The starting design is an antibody Fv that sits across a patch of helices and loops on its target, a bacterial antibiotic biosynthesis monooxygenase. All structures and binding effects described here are model predictions, and experiments might show otherwise.

Target: MADEIAYAPGQVVTVFRSRVRPEAEAEFRALAVEMRAAAEAMPGFVDYKVYVAEDGERVSVIVFATAEHQRAWRDDPRHQEAQKAGRDRFYSAYSMQISTCTDAWSFGPR

Starting design: VH: QVQLVETGGGLVQPGGSLRLSCEASEIPIRKHQMTWVRQAPGKGLEWVSLILRSGSTLLSDSLKGRFTVSRDNSKNTMNLEMNSLRAGDTAVYYCARRAKPDSNYFDVWGQGTTVTVSS VL: AIQLTQSPSSLSASVGDRVTITCQATHDIKPFLNWYQQKPGKAPKLLIYDGSNLHTGVPSRFSGSGFGTTFTFTISSLQPEDIATYFCHQSYSSLTIFGPGTKVEIK

Structure prediction before any mutation:
């Protein structure tokens, strides 16, 4: 897996920051597992990582090879349904940045 | 030549269970995305499940709770556990490999194994 | 959810004829449409991927075109070994959906 994927200019990076309502935690986690698999199943998928900041904020970073691939993920009916669930029930706060990578470098295995 | 061979099909009563296996040759199954697709007699192709390189799985919504897909890297097999079988599950079950992640088409298919659910 | 239809559902043609099959999607799927051949009693075999790309080893008489919602599959000169059912398959979404198939026979 690690030997096939590298970050590169032209990739589209989505950063999603969120805070999950405590009462929604279990339903959110189940759906998040499903969405991670759905994203990986999309054409042009590069990477999906989730981080939790020291203050508890959840940050997911998802990378697609091209803008066309990222639009396919945005338009995916399964993903759209999950986004609605998040807006309606899971999140007390969220923000999203969608960016095109201009430069990339790496050192060491991921 | 890369080959996929399905086994485990047979006759089973409604409510019964079966385990299908897909054995791959000449490729390590862990490095590929693998799928189950079924075809009822005289009908078209219906996607059943996908197992990803990460080991994460997706199942058709109508089959969640009854079917489970898994992978055994040491035996180089993908498995489909089928429970609570119904007449509508009667089909030839194929396994297939996804050739390139960018395009998501299936380039290698097994010969299929037949599952018949009948009283 | 994205649905696919195919037309015609079946056809008969003579050896050497040009055969055309259409696949329609309910949603814009860009070029993410693939074509498979299934001969009687056999597993499907990939012919065309991403609308128009010929898979390795597939004869050049097979071709595909289209973008968005309408896709066309063509056999430029039908051969006896082309008796099969042809399926389209959309790979745009995380859901894997196949068209209902088109049965091609020789007169």
């Amino acid at each position: 897996m690690a030997d096939e994927i590298a970050y590169a200019p032209g990739q589209v990076v989505t950063v999603f920051r969120s805070r999950v309502r405590p009462e929604a935690e279990a339903e959110f986690r189940a759906l998040a597992v499903e969405m991670r698999a759905a994203a990986e199943a999309m054409p042009g998928f590069v990477d999906y990582k989730v981080y939790v900041a020291e203050d508890g904020e959840r940050v997911s970073v998802i990378v697609f090879a091209t803008a066309e691939h990222q639009r396919a993920w945005r338009d995916d009916p399964r993903h759209q349904e999950a986004q609605k669930a998040g807006r309606d029930r899971f999140y007390s706060a969220y923000s999203m940045q969608i960016s095109t990578c201009t430069d990339a470098w790496s050192f060491g295995p991921r | 030549q890369v080959q996929l061979v399905e086994t485990g099909g047979g006759l089973v009563q409604p409510g019964g269970s079966l385990r299908l296996s897909c054995e791959a040759s000449e490729i390590p199954i862990r490095k590929h995305q693998m799928t189950w697709v079924r075809q009822a007699p005289g009908k078209g192709l219906e996607w059943v499940s996908l197992i990803l390189r990460s080991g994460s799985t997706l199942l058709s919504d109508s089959l969640k709770g009854r079917f489970t897909v898994s992978r055994d890297n040491s035996k180089n097999t993908m498995n489909l556990e089928m429970n609570s079988l119904r007449a509508g599950d009667t089909a030839v079950y194929y396994c297939a490999r996804r050739a390139k992640p960018d395009s998501n088409y299936f380039d290698v298919w097994g010969q299929g194994t037949t599952v018949t659910v009948s009283s | 959810a994205i649905q696919l239809t195919q037309s015609p559902s079946s056809l008969s043609a003579s050896v050497g004829d040009r055969v055309t099959i259409t696949c329609q999607a309910t949603h814009d799927i860009k070029p993410f449409l693939n074509w498979y051949q299934q001969k009687p009693g056999k597993a499907p075999k990939l012919l065309i991927y991403d609308g128009s790309n010929l898979h390795t080893g597939v004869p050049s008489r097979f071709s595909g075109s289209g973008f968005g919602t309408t896709f066309t599959f063509t056999i430029s000169s039908l051969q006896p070994e082309d008796i099969a059912t042809y399926f389209c398959h959309q790979s745009y979404s995380s859901l894997t959906i196949f068209g209902p198939g088109t049965k091609v026979e020789i007169k």

Binder residues carry the prefix H: (heavy chain) or L: (light chain), and target residues carry none. Numbering is sequential along each chain and follows no antibody scheme.

CDR-H2 lies along one helix, where H:L52, H:S56 and H:L58 surround A37 and H:S54 hydrogen-bonds to E40. Nearby, framework residue H:K64 pairs with E34. From CDR-H3, H:R98 and H:N104 hydrogen-bond to the backbone of A41. The light chain covers P43 and the stretch from E68 to R78.

## Design 1

L:Y92T and L:S94Y alter CDR-L3, where the tyrosine rests on A72 and hydrogen-bonds to D75, and the serine touches A38 and hydrogen-bonds to D76. The binder bearing both is predicted to perform like the starting design, which remains the current lead. The threonine makes little contact, while the new tyrosine spreads over A38, A41, M42, D76 and R78. Added packing may offset the lost hydrogen bonds.

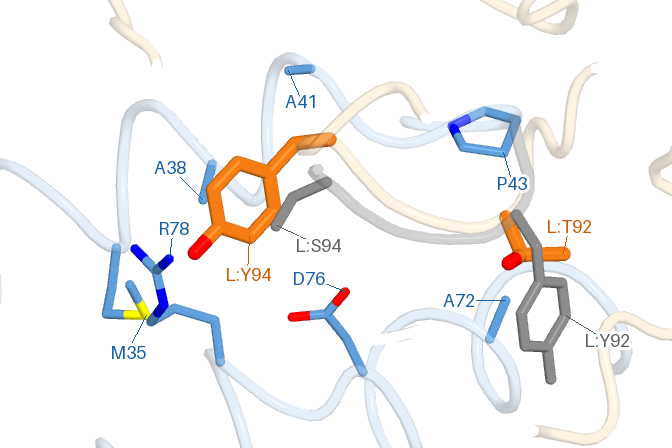
L:S94Y and L:Y92T near A38, A72 and D76, with old side chains in gray, new ones in orange and target residues in blue. These views use one predicted model apiece and draw its polar contacts as dashes; the text follows the consensus of the predictions, so the two can differ.

## Design 2

H:D102L replaces a CDR-H3 aspartate that grazes P43, G44 and H69, and L:P31K a CDR-L1 proline that grazes E68. The computed verdict is a probable improvement, and this design becomes the current lead. L:K31 forms a salt bridge with E68, and the H:L102 backbone hydrogen-bonds to H69, although H:K64 loses E34. Adding a positive charge and removing a negative one plausibly suits this acidic surface, but their contributions cannot be separated.

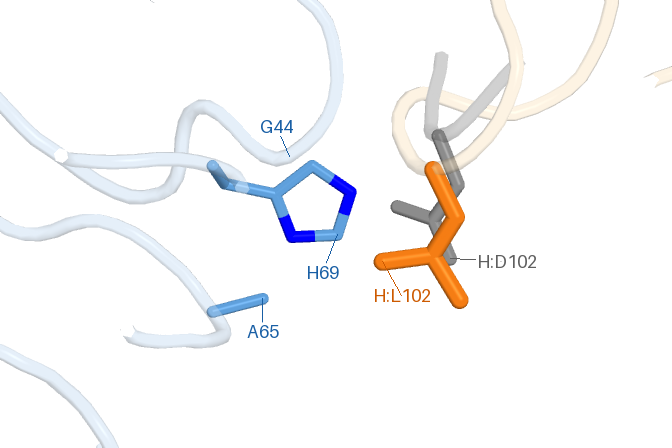
H:D102L beside G44, A65 and H69.

## Design 3

H:R53Y changes a CDR-H2 arginine that just reaches E40, and L:Y92L removes the tyrosine on A72 and D75. In the model, the pair appears severely detrimental to binding. The Fv adopts a different pose, with L:L92 against R89 and H:Y53 brushing E34, which suggests that the original arrangement has lost support.

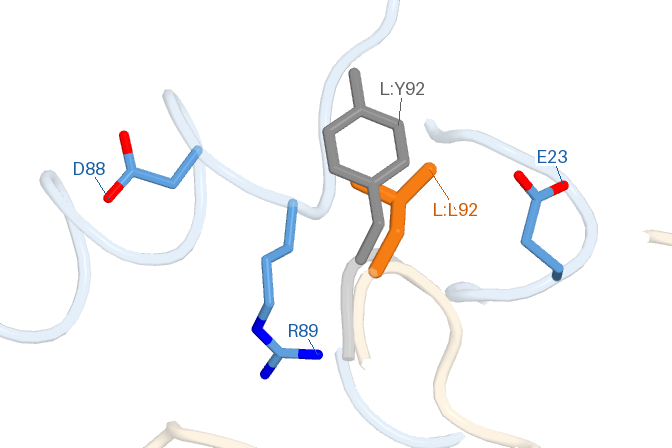
L:Y92L near E23, D88 and R89, with the old binder laid onto the new pose.

## Design 4

L:Y92L again replaces the tyrosine on A72 and D75, now with L:S93R at a neighboring serine that skims M42, D76 and P77. Swapping these in is expected to leave a weaker binder. The leucine meets E68, H69 and A72, while the arginine finds no acidic partner. The pose shifts and H:L102 and H:N104 lose hydrogen bonds, so the cost may extend into CDR-H3.

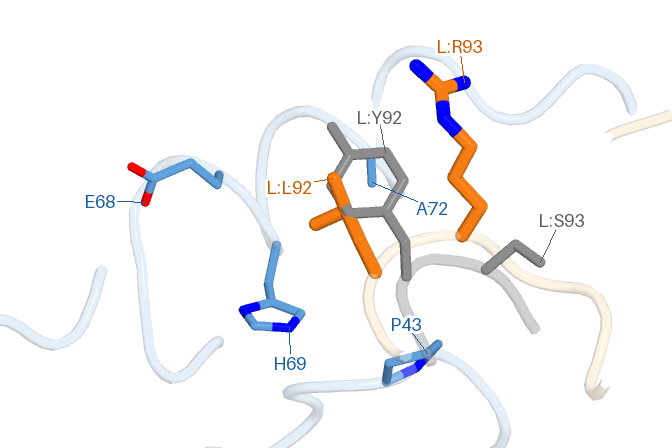
L:Y92L and L:S93R near P43, E68, H69 and A72, with the old binder laid onto the new pose.

## Design 5

H:S56R and H:L58R replace two CDR-H2 residues on A37, while L:F32Y adds a hydroxyl to the CDR-L1 ring against P43, E68 and H69. It would seem that these mutations leave predicted affinity lower. H:R56 pairs with E40 but lies near R36, H:R58 approaches R78, and L:Y32 loses H69. Charge repulsion and lost packing may outweigh the new salt bridge.

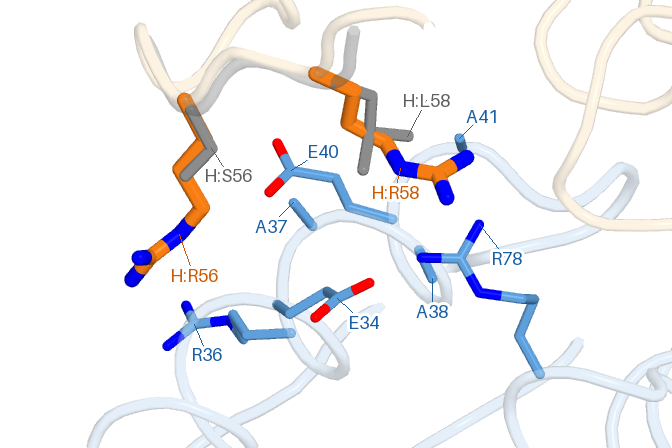
H:L58R and H:S56R among R36, A37, E40 and R78.

## Design 6

H:R53G removes the side chain grazing E40, and L:Y92F strips the hydroxyl from the tyrosine that contacts A72 and D75. This binder is predicted to underperform the current lead by a wide margin. It docks differently, with L:F92 against R21 and R89. Design 3 mutates the same positions and also relocates, but neither design shows which position is responsible.

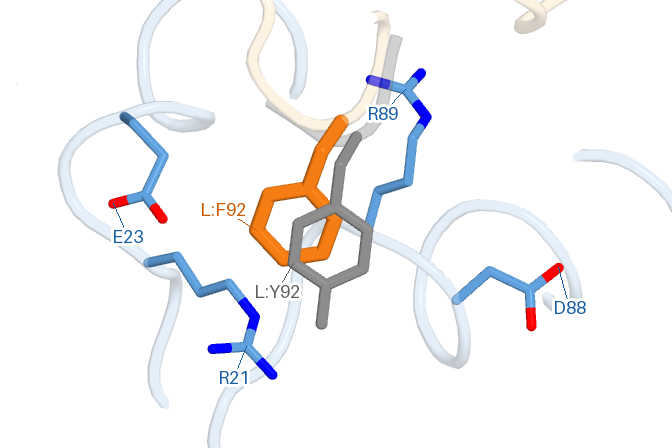
L:Y92F near R21 and R89, with the old binder laid onto the new pose.

## Design 7

H:L58Q makes the contact with A37 polar, and L:S94E replaces the serine that touches A38 and hydrogen-bonds to D76. The prediction is a probable impairment, and a large one. No reliable pose emerges, so contacts cannot explain it, although a glutamate beside D76 might be repelled.

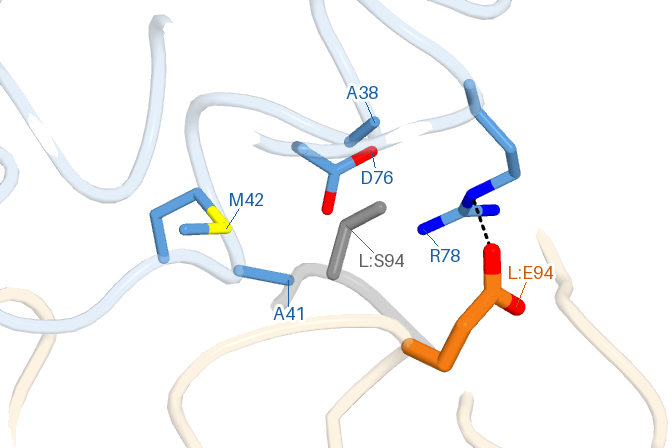
L:S94E with A38, M42, D76 and R78.

## Design 8

H:R98Q and H:K100S remove two positive charges from CDR-H3. The arginine hydrogen-bonds to the A41 backbone, whereas the lysine has no lasting partner. The pair appears inconsequential for predicted binding and is not kept. Neither new residue holds a contact, but H:L58 gains R78. The arginine's hydrogen bond seems dispensable in this background.

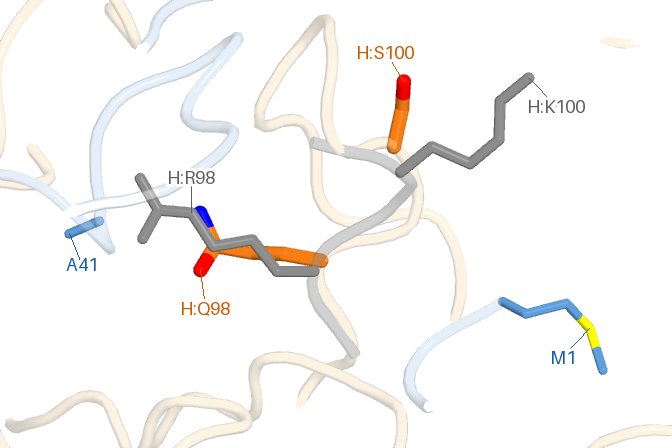
H:R98Q and H:K100S near M1 and A41.

## Design 9

H:S56T and H:L58R change two residues lying on A37, and L:Y92I replaces the tyrosine on A72 and D75. Swapping in all three is expected to leave a much weaker binder. H:R58 pairs with E34, but H:T56 hardly reaches A37 and L:I92 keeps only A72. The pose shifts, and L:S94 loses A38 and its backbone bond to D76. One salt bridge probably cannot repay this loosening of CDR-L3.

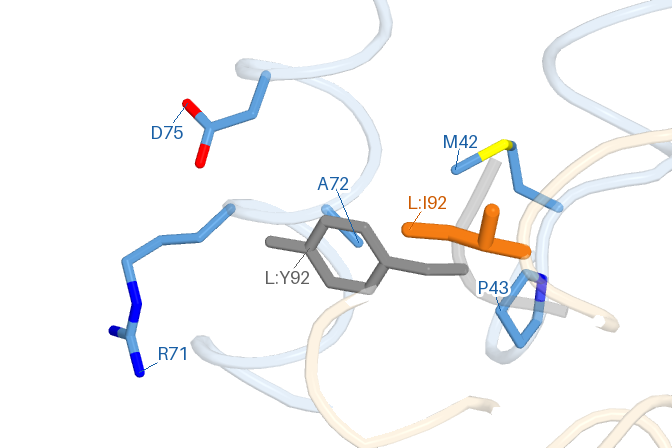
L:Y92I near P43, A72 and D75.

## Design 10

H:L102F enlarges the CDR-H3 residue whose backbone bonds to H69, and L:F32I removes the ring on P43, E68 and H69. Together they would seem to leave computed affinity lower. H:F102 lies on G44 and V46 without the H69 bond, L:I32 disengages, and H:P101 loses a backbone bond to G44. These losses likely outweigh new hydrogen bonds between L:S94 and R78.

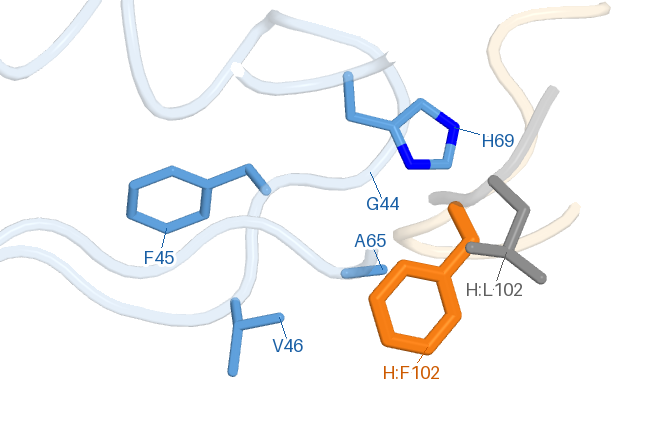
H:L102F among G44, V46 and H69.

## Design 11

H:Q33Y replaces a CDR-H1 glutamine bonded to the E40 backbone, H:L52Y the CDR-H2 leucine over A37, E40 and A41, and L:S94E the serine bonded to D76. The resulting binder is predicted to fall far short of the current lead. It cannot be placed with confidence, so crowding by the tyrosines and repulsion from D76 remain conjectures.

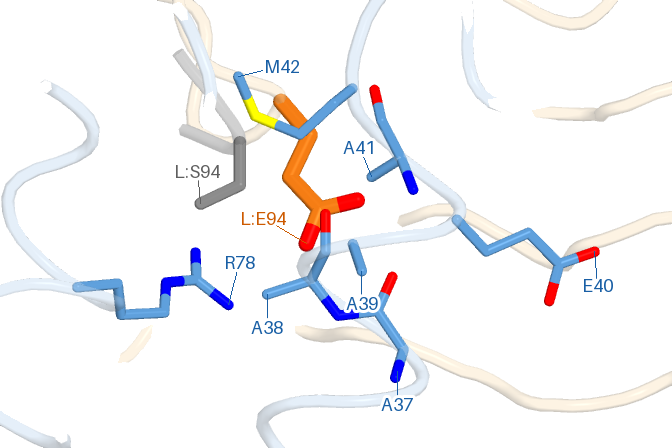
L:S94E near A38, M42 and R78, with the variant laid onto the earlier design's pose.

## Design 12

L:Y92R and L:S94A remove the CDR-L3 hydroxyls that bond to D75 and D76. Their modelled effect is a probable severe impairment. The Fv settles in another pose, with L:R92 at D88 and R89, close to the like charge of R21, and L:A94 on E27. Giving up both aspartate contacts without the added packing of design 1 may release the loop.

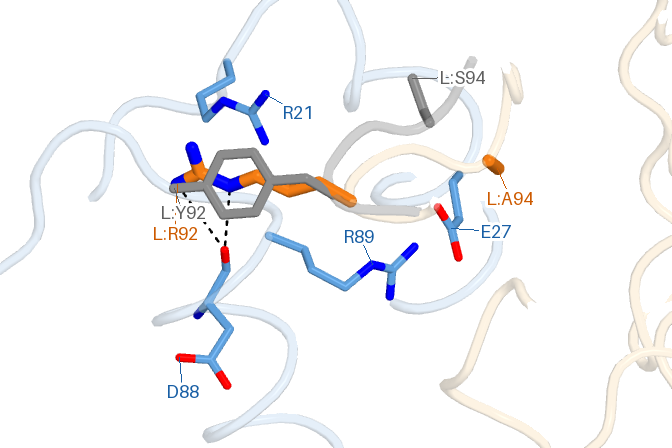
L:Y92R and L:S94A near R21, E27, D88 and R89, with the old binder laid onto the new pose.

## Design 13

H:S54N, H:L58F and L:S94T enlarge, respectively, the serine bonded to E40, the leucine on A37 and the serine bonded to D76. The combination appears highly detrimental to predicted binding. There is no trustworthy pose to explain why, though both serines bond through backbone and side chain, a geometry that may be easily disturbed.

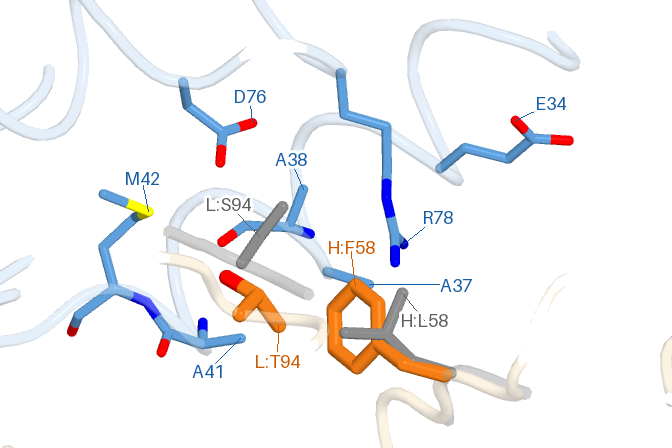
L:S94T and H:L58F near A37, A38 and D76, with the variant laid onto the earlier design's pose.

## Design 14

H:L58I, H:L102I and L:S91I put isoleucine at positions that respectively touch A37, bond to H69 and, from CDR-L3, graze P43. Swapping them in is expected to leave an about equally good binder, and the current lead stands. H:I58 keeps A37, H:I102 rests on A65 and H69, and L:I91 stays peripheral. Gains elsewhere, including L:F32 against A72, may balance the hydrogen bonds lost by H:N104 and L:Y92.

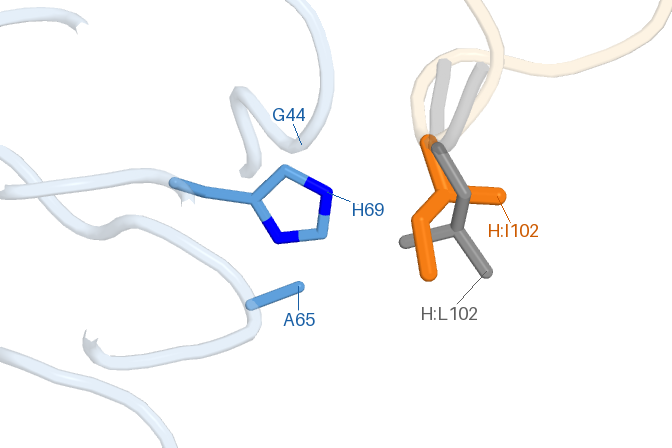
H:L102I beside G44, A65 and H69.

## Design 15

H:L52Q replaces the leucine covering A37, E40 and A41. It comes with H:T57V and L:S93T, at residues that only skim the target, the first at A37 and the second at M42, D76 and P77. The prediction is a probable major impairment. No dependable pose is found, but a polar amide would plausibly suit the alanine patch poorly.

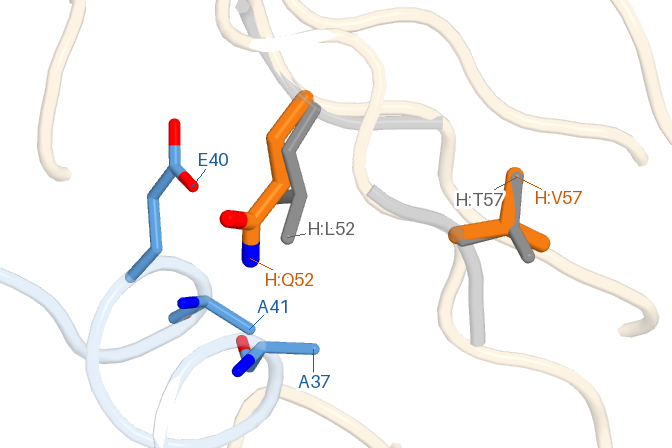
H:L52Q and H:T57V near A37, E40 and A41, with the variant laid onto the earlier design's pose.

## Design 16

H:S56G and L:S91G trim serines that touch A37 and graze P43, respectively. L:K30M replaces a CDR-L1 lysine that pairs with D75 in the current lead. The binder bearing all three is predicted to outperform that lead and takes its place. L:M30 lies against E68 and R71, while the glycines make little or no contact. Elsewhere, the H:L59 backbone bonds to R78, H:K64 regains E34, and H:R98 reaches the M42 backbone. The glycines may let the loops settle closer, and methionine may suit R71 better than lysine does, but no mutation is tested alone.

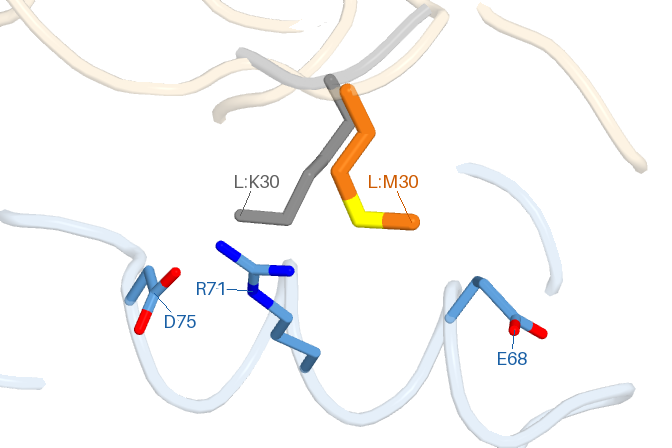
L:K30M beside E68, R71 and D75.

## Design 17

H:P101H replaces a CDR-H3 proline that now rests on D3 and I5 and shares a backbone hydrogen bond with G44. L:G91A adds a methyl group near P43. The computed outcome is a probable impairment. The histidine merely brushes G44, the alanine adds no contact, and H:R98 loses M42. Proline's rigid ring may hold the loop in shape, although the alanine could share the blame.

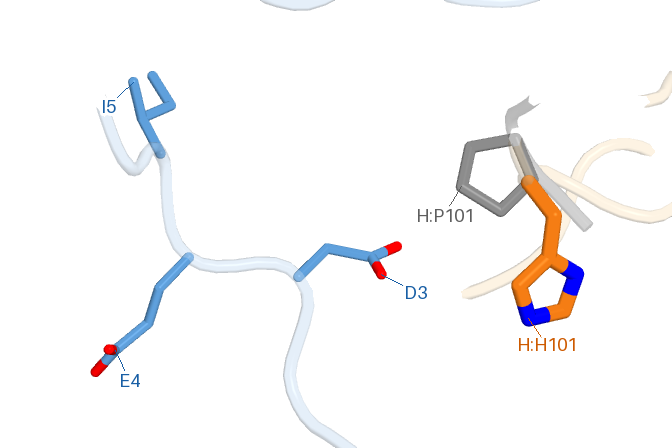
H:P101H near D3, E4 and I5.

## Design 18

H:R53H replaces an arginine that now pairs with E4 and bonds to the D3 backbone. H:R98I replaces one that pairs with D3 and bonds to the A41 and M42 backbones, and L:F32I removes the ring on P43 and H69. The set appears strongly detrimental to modelled binding. Both heavy-chain positions disengage, and L:I32 keeps only P43. Losing the acidic N-terminus is a likely cause, consistent with design 8, where H:R98 has no such salt bridge to lose.

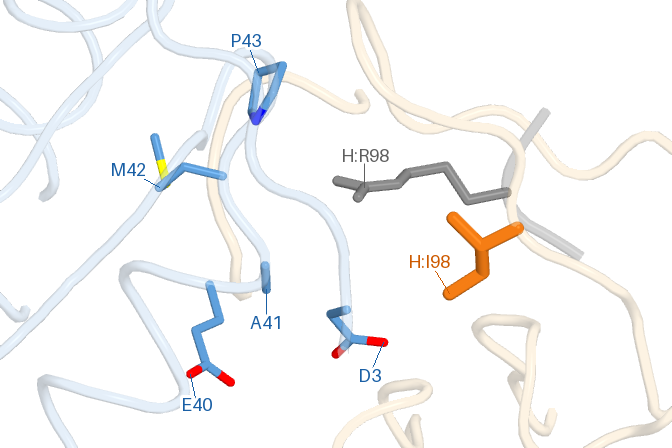
H:R98I near D3, A41 and M42.

## The final design and what the target favors

Design 16 is the best overall and is predicted to bind far better than the start, although its modelled interface is only moderately confident. It carries H:D102L and L:P31K from design 2, together with H:S56G, L:K30M and L:S91G.

Final design: VH: QVQLVETGGGLVQPGGSLRLSCEASEIPIRKHQMTWVRQAPGKGLEWVSLILRSGGTLLSDSLKGRFTVSRDNSKNTMNLEMNSLRAGDTAVYYCARRAKPLSNYFDVWGQGTTVTVSS VL: AIQLTQSPSSLSASVGDRVTITCQATHDIMKFLNWYQQKPGKAPKLLIYDGSNLHTGVPSRFSGSGFGTTFTFTISSLQPEDIATYFCHQGYSSLTIFGPGTKVEIK

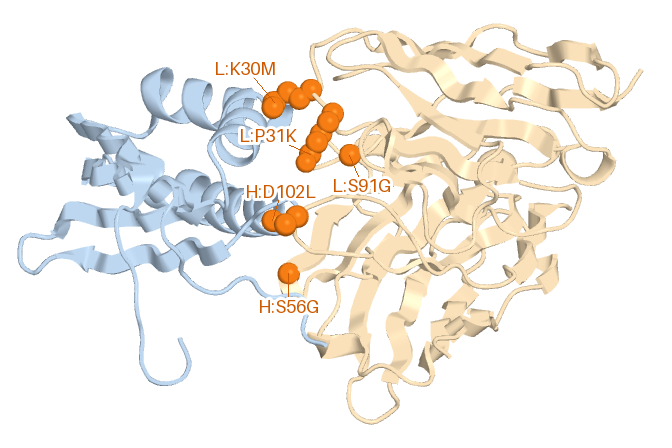
The final complex, with the target in pale blue, the binder in pale orange and side chains that differ from the start as orange spheres.

The predictions favor aliphatic side chains at H:52 and H:58 over the alanines A37, A38 and A41, with serine at H:54 bonding to E40. Around P43, G44 and H69, they favor H:P101, an aliphatic residue at H:102 and phenylalanine at L:32. L:Y92 and L:S94 supply hydroxyls to D75 and D76, and the only tolerated replacement is the paired change that moves the tyrosine to L:94.

Positive charges seem most useful where they face acids: H:R53 and H:R98 at E4 and D3, H:K64 at E34, and L:K31 at E68. Methionine at L:30 and glycines at H:56 and L:91 are favored as a set.

The predictions argue against arginines at H:56 and H:58 near R36 and R78, glutamate at L:94, bulky or polar replacements for H:L52, and loss of the L:F32 ring. Because every design combines mutations, these preferences are inferred from groups of changes.